A protein surface that mixes nonpolar patches with acidic side chains poses a chemical problem: a binder must shield the patches from water without leaving the nearby charges unpaired. The site here, a stretch of helix and loop on a bacterial OsmC family protein, is such a surface, and the binder is a 70-residue minibinder.

Target sequence: MITTENVKNGVNVDQLMATIEAVQGNPELAKFKFRSKNNWIEGGNCVSSIKSFYGVGEEDTTRDKTFTLECDHPQVLLGKDKAPTPPEVILHALGSCLTGAMVYHAAAQGIDIDAAESSMEGDMDLQGFLGLKPEVRKGFNGITFKIKVKSEATDEQLEELAKYSPVFDMIVNPTPVQIVFER

Starting binder: ENIVFDFVRRQLGSEEAARRFMEDADRLAKESGFKNRNLLFLQLSYLARKIKRGEFTYEEAIEKLREFLQ

Every verdict on binding, like every structure, comes from computed prediction rather than measurement. Each round makes substitutions in the parent sequence, the best binder so far, and is judged against it. The first parent is the starting binder, which cannot be placed on the target with confidence.

Problem: Should N38Q/L39P/Q43M be considered a downgrade from the parent sequence?

Solution: Yes, a predicted downgrade. All three substitutions lie in the binder's helix 3, which proline may distort, but neither design docks reliably enough for contacts to explain the result.

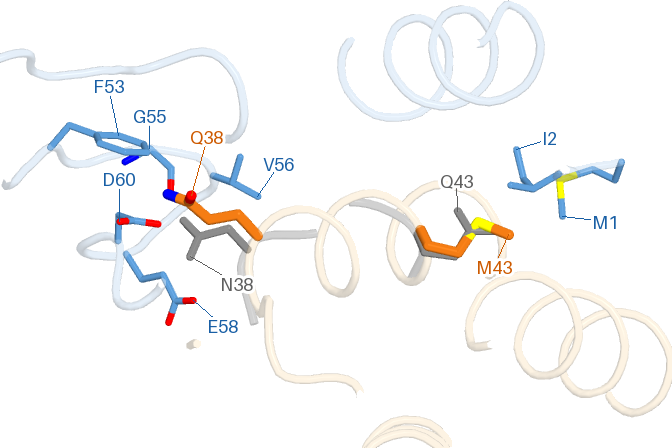
N38Q and Q43M near target Phe53, Val56, Glu58 and Asp60, with old side chains gray, new ones orange and target residues blue. The close-ups each come from a single predicted structure, whose polar contacts are dashed; the text counts only contacts that most of the models share.

Problem: Does F7L/N38Q/F68D disrupt association with the target?

Solution: Yes, predicted association suffers. Binder helices 1 and 4 each lose an aromatic ring, possibly costing nonpolar packing, though the binder's placement stays uncertain.

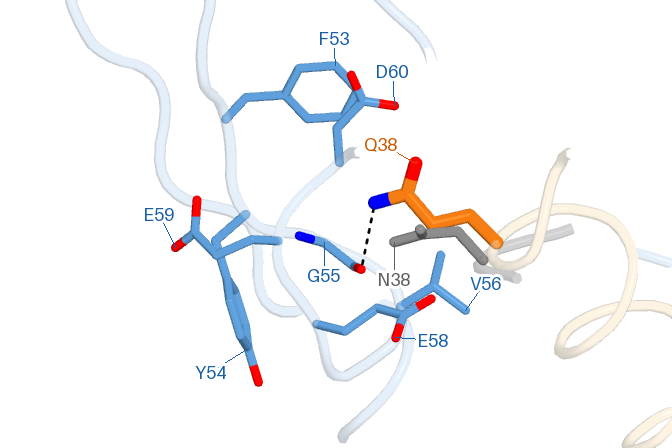
N38Q near target Val56, Glu58 and Asp60.

Problem: After R37S/Y46L/F68E, how well does the binder bind?

Solution: Less well than before, by prediction. Removing a positive charge and adding a negative one may suit an acidic site poorly, but there is no trustworthy complex to check this against.

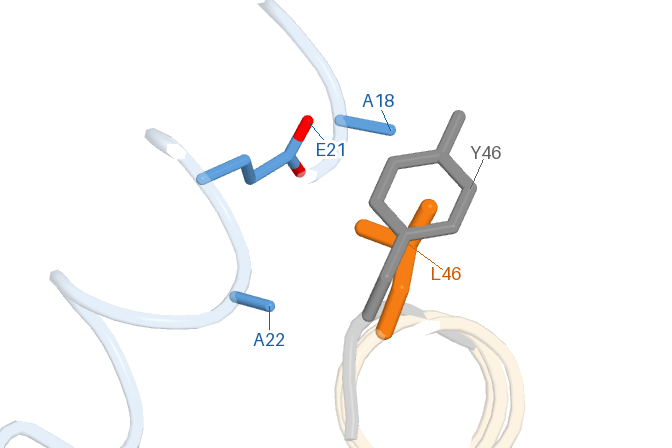
Y46L near target Ala18, Glu21 and Ala22.

Problem: Could R37G/N38S/R49N weaken the interaction?

Solution: Yes, it is expected to. Binder helix 3 loses two arginines and gains a flexible glycine. Either might hurt, but the model again settles on no clear arrangement.

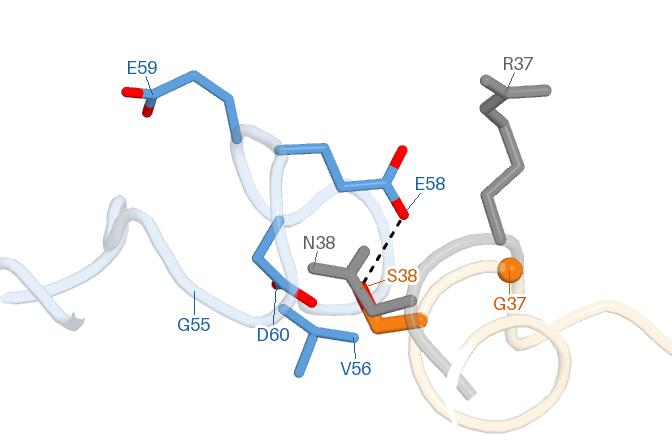
N38S and R37G near target Val56, Glu58 and Asp60.

Problem: Does R37I/Y46M damage the interface?

Solution: Yes, modelled binding suffers. Putting these nonpolar side chains in place of a charge and an aromatic ring on helix 3 yields no dependable docking, so the cause is unclear.

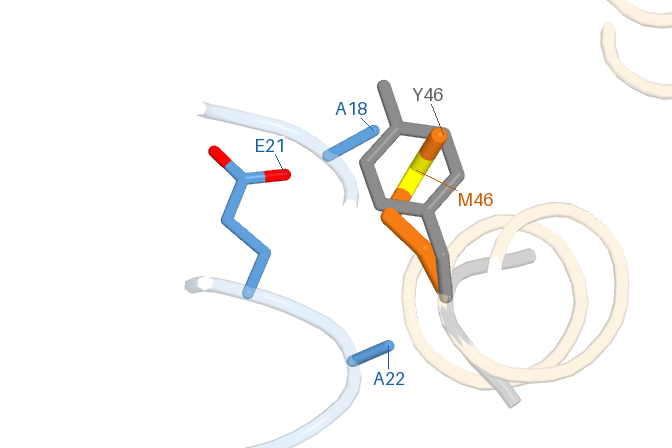
Y46M near target Ala18, Glu21 and Ala22.

Problem: Up, down or flat: binding after V4F/Y46F?

Solution: Down, as computed. Binder helix 1 gains a ring and position 46 loses a hydroxyl, with no reliable contacts to interpret. The starting binder remains the parent.

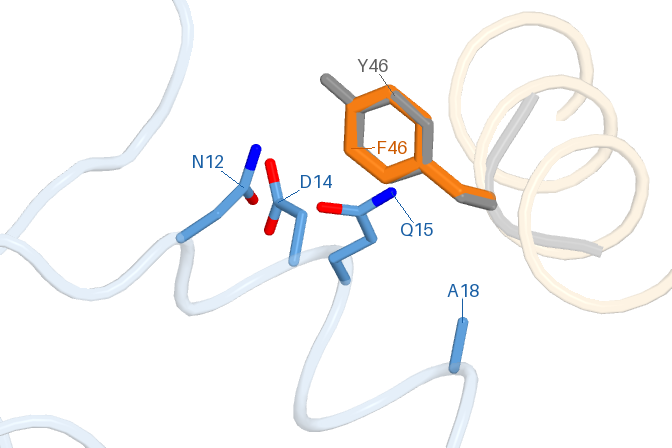
Y46F near target Asp14, Gln15 and Ala18, with the old binder laid onto the new pose.

Problem: Is N38S/Y46F a step down from the parent?

Solution: No, it is predicted to be essentially a lateral move. A defined complex does appear, with binder Ser38 against target Val56 and binder Phe46 against target Ala18 and Glu21. That brings no clear gain, and the parent is kept.

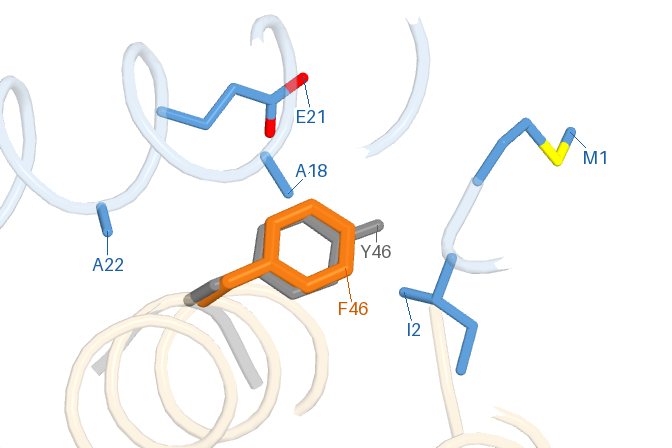
Y46F near target Ala18, Glu21 and Ala22.

Problem: Does N36F/L42I disrupt association?

Solution: No, predicted association improves greatly. Where the parent has no settled position, this variant rests its loop residue Phe36 on target Thr62 and fits Ile42, in helix 3, against target Thr19, Leu29 and Val56. The branched isoleucine plausibly suits this largely nonpolar patch, although the two substitutions cannot be credited separately. Both enter the parent sequence.

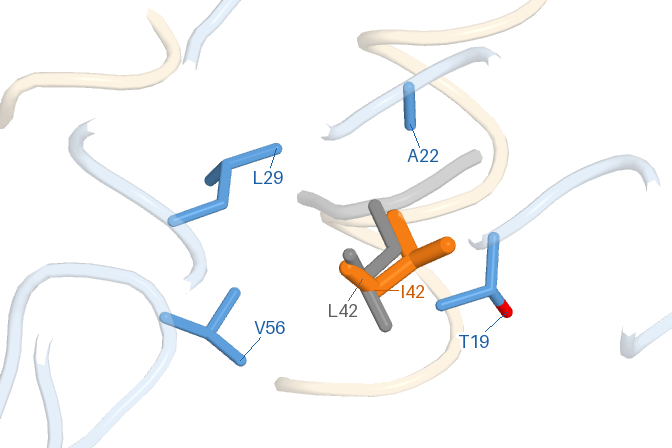
L42I among target Thr19, Ala22, Leu29 and Val56.

Problem: How well does the binder bind after F7Y/N38Q/K50R?

Solution: Probably less well, according to the model. Binder Tyr7 keeps the packing on target Gly25 and Asn26, and Arg50 keeps the salt bridge to target Glu21. Binder Gln38 still touches target Val56 but trades asparagine's hydrogen bond to target Asp60 for bonds to the backbone of target Gly55 and Glu58. Binder Ile42 also loses target Leu29, so the longer amide may shift helix 3.

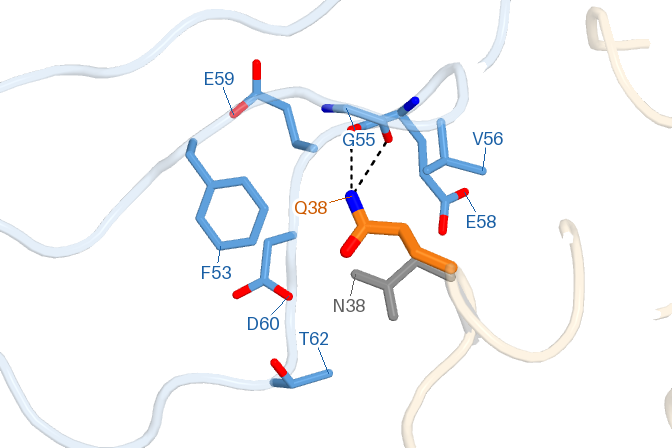
N38Q beside target Gly55, Val56, Glu58 and Asp60.

Problem: Could F7V/K35F weaken the interaction?

Solution: Yes, the predicted weakening is large, and the complex is no longer well defined. In the parent, Phe7 lies on target Gly25 and Asn26, while the loop residue Lys35 only grazes target Thr62. Glycine exposes a flat stretch of backbone that a ring may cover better than valine, though K35F could also contribute.

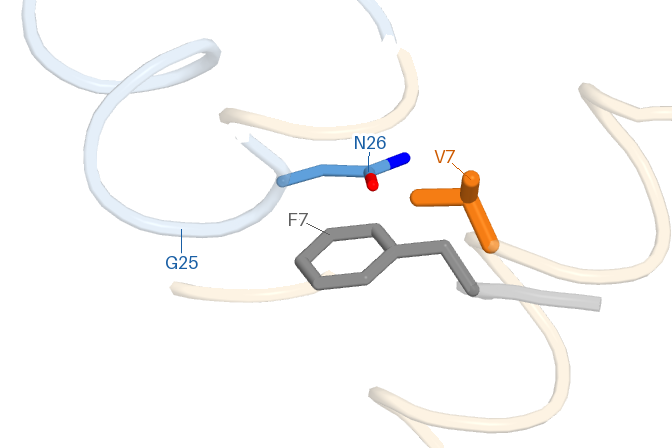
F7V near target Gly25 and Asn26, with the variant laid onto the earlier design's pose.

Problem: Does N38R/S45I harm the interface?

Solution: Yes, modelled binding suffers badly, and the docking becomes uncertain. The parent's Asn38 touches target Val56 and hydrogen-bonds to target Asp60, while its Ser45 sits just within reach of target Ala22, Asn26 and Leu29. Both replacements are bulkier and may crowd helix 3 off the surface.

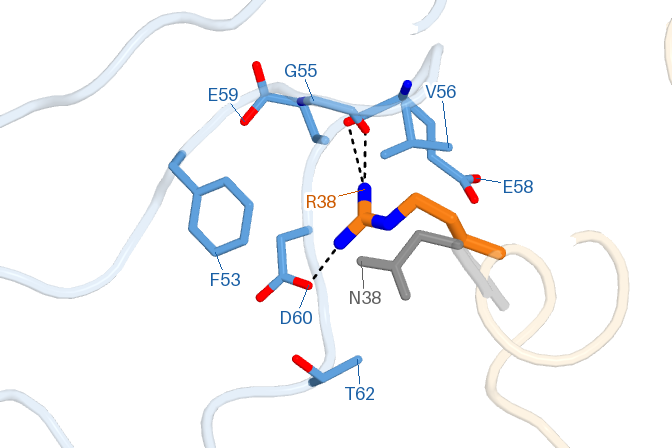
N38R near target Val56, Glu58 and Asp60.

Problem: Does binding go up, down or stay flat after F41L/R49I/E67S?

Solution: Up, in the prediction. Binder Leu41 keeps target Val56 but releases target Glu58. Ile49 gives up arginine's hydrogen bond to the backbone of target Glu21 and its packing on target Gln24 and Gly25, retaining only light contact. Ser67 in helix 4 newly brushes target Ile2 and Thr3, and binder Ile42 loses target Leu29.

Binder Arg53, however, gains a salt bridge to target Glu21. That pairing, or one less negative charge facing an acidic target, may outweigh the losses. All three substitutions are carried forward.

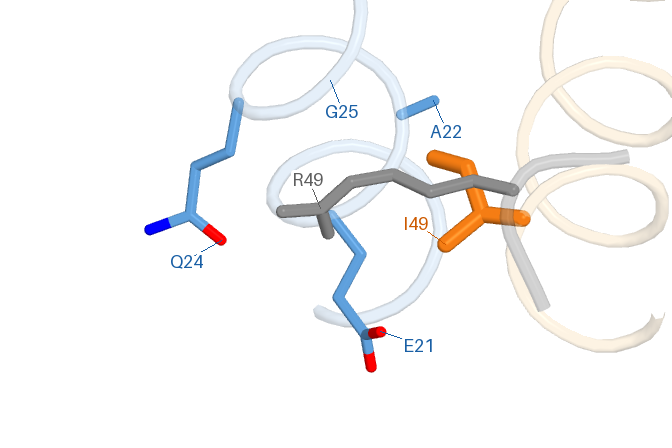
R49I near target Glu21, Ala22, Gln24 and Gly25.

Problem: Should F36V/Q43N count as a downgrade?

Solution: No, a predicted upgrade. Binder Val36 makes less contact with target Thr62 than phenylalanine does, but Asn43 hydrogen-bonds to target Gln15, which the longer glutamine only skims. Binder Leu39 now packs on target Gln15, Phe68 on target Ala18, and Ile42 again on target Leu29. The smaller side chains may let the binder seat more closely. This variant becomes the parent.

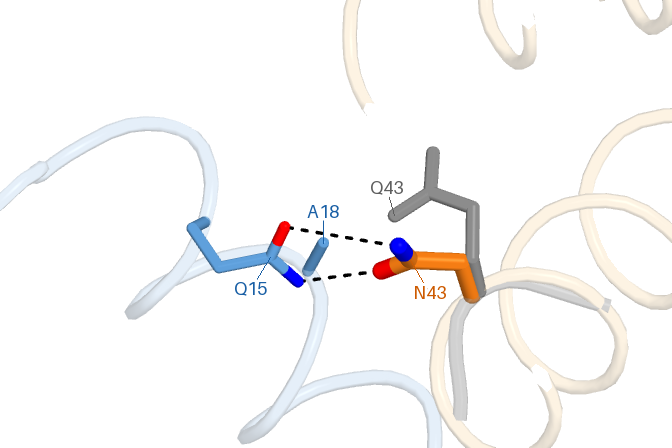
Q43N beside target Gln15 and Ala18.

Problem: Does R37Y/S45A disrupt association?

Solution: Yes, association is predicted to weaken. Binder Arg37 packs against target Glu58 and forms a salt bridge with it, whereas neutral Tyr37 merely grazes target Thr62. Binder Ala45 keeps serine's faint contacts with target Ala22 and Leu29, while Ile42 loses target Leu29. The missing charge pair is the likeliest cause.

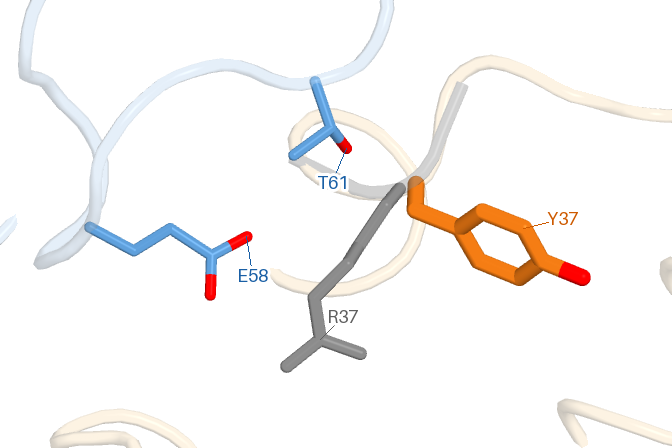
R37Y near target Glu58 and Thr61.

Problem: After I3R/F7L, how well does the binder bind?

Solution: Much less well, by prediction. In helix 1, binder Ile3 covers target Glu28, Leu29 and Gly57. Arg3 keeps only the first of these and adds a hydrogen bond to target Tyr54. Binder Leu7 holds target Asn26 but loses target Gly25. The new polar bond apparently cannot replace the lost packing.

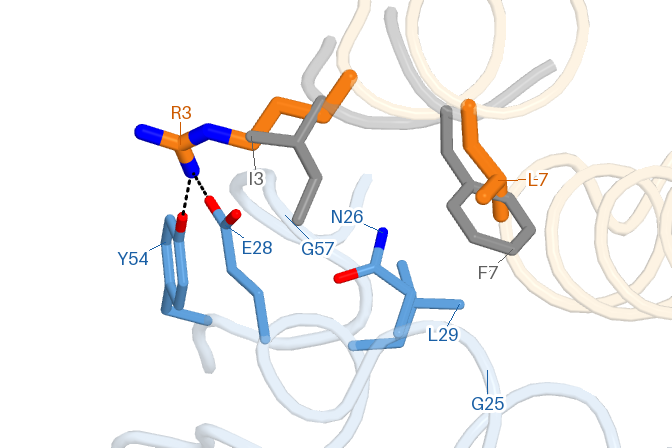
I3R and F7L near target Gly25, Asn26, Glu28, Leu29, Tyr54 and Gly57.

Problem: Could I42Y/S67L weaken the interaction?

Solution: Yes, it is expected to, despite added contacts. Binder Tyr42 keeps isoleucine's partners, reaches target Val23 and hydrogen-bonds to the backbone of target Leu29. Binder Leu41 gains target Glu58, and position 67 remains marginal. Binder Phe68 leaves target Ala18, so the large ring may tilt the binder, but the contacts do not fully explain the decline.

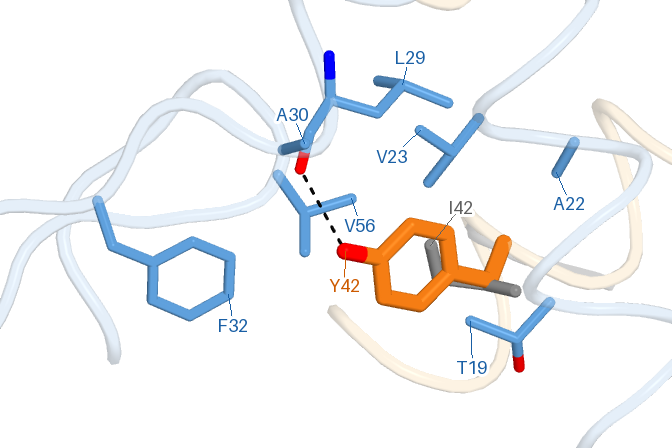
I42Y among target Thr19, Val23, Leu29 and Val56.

Problem: Does N38R/K50M damage the interface?

Solution: Yes, computed binding suffers greatly. Binder Arg38 forms a salt bridge with target Asp60 and a hydrogen bond to the backbone of target Glu59, but Met50 cannot keep lysine's salt bridge to target Glu21. Binder Ile42 loses target Leu29, and Phe68 loses target Ala18. Both variants with Arg38 fare very poorly, which suggests that its bulk is a problem, though the lost charge may matter too.

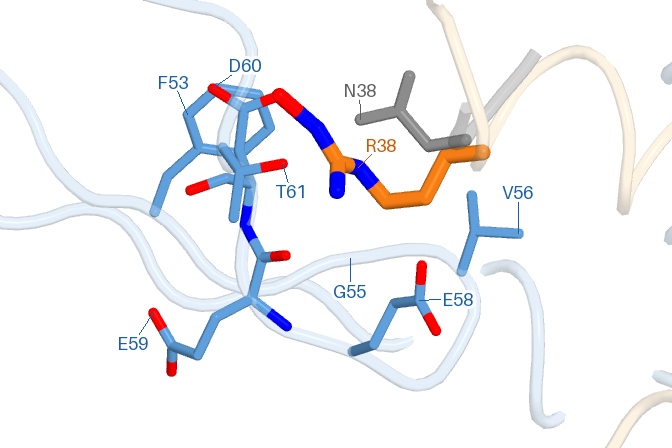
N38R beside target Val56, Glu58, Glu59 and Asp60.

Problem: Up, down or flat: binding after Q11E/K35R/V36F?

Solution: Flat, as predicted. Binder position 11 stays clear of the target. In the binder's loop, Arg35 gains a salt bridge to target Asp64 and a hydrogen bond to the backbone of target Thr62, on which Phe36 also packs. Binder Phe68 meanwhile loses target Gln15 and Ala18, so gains and losses may cancel. The parent is retained.

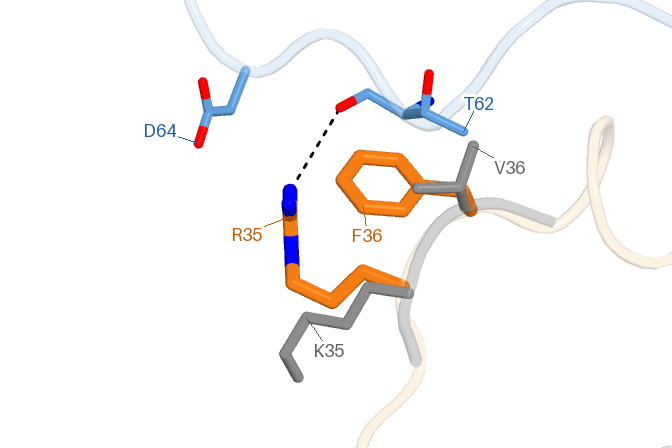
K35R and V36F beside target Thr62 and Asp64.

The best design overall is the parent established by F36V/Q43N, which differs from the start by N36V/F41L/L42I/Q43N/R49I/E67S. Its interface is modelled with confidence, and it is predicted to bind far better than the starting binder.

Final binder: ENIVFDFVRRQLGSEEAARRFMEDADRLAKESGFKVRNLLLINLSYLAIKIKRGEFTYEEAIEKLRSFLQ

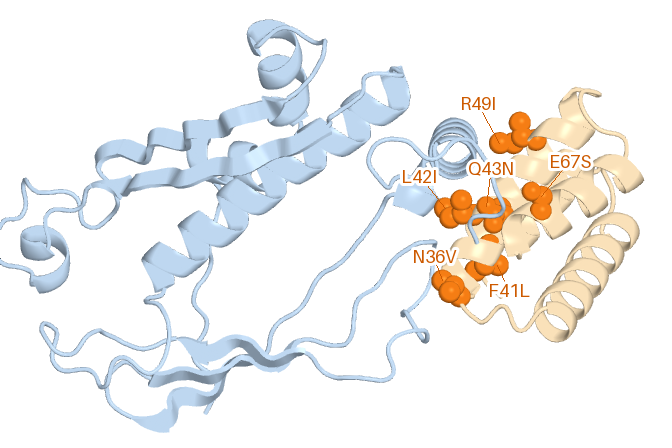
The final complex, with the target pale blue, the binder pale orange and side chains that differ from the start shown as orange spheres.

Because every round changes several residues, the preferences at individual positions are inferences. The predictions favor an interface centered on binder helix 3, with moderately sized nonpolar side chains: Ile42 against target Thr19, Leu29 and Val56, Leu41 on target Val56, and Leu39 on target Gln15. Around these, binder Ile3 covers target Leu29 and Gly57, while aromatic rings lie on shallow surfaces: Phe7 on target Gly25 and Asn26, Tyr46 on target Ala18 and Glu21, and Phe68 on target Gln15 and Ala18.

For the polar groups, the predictions favor short amides, with binder Asn38 bonding to target Asp60 and Asn43 to target Gln15. They also favor positive charges, with binder Arg37 at target Glu58 and binder Lys50 and Arg53 at target Glu21. They disfavor variants that lengthen binder residue 38, put a large ring at 42, shrink the ring at 7, charge position 3, or remove the charge at 37 or 50. Added contacts bring no predicted benefit in the variants that also lose packing elsewhere on the interface.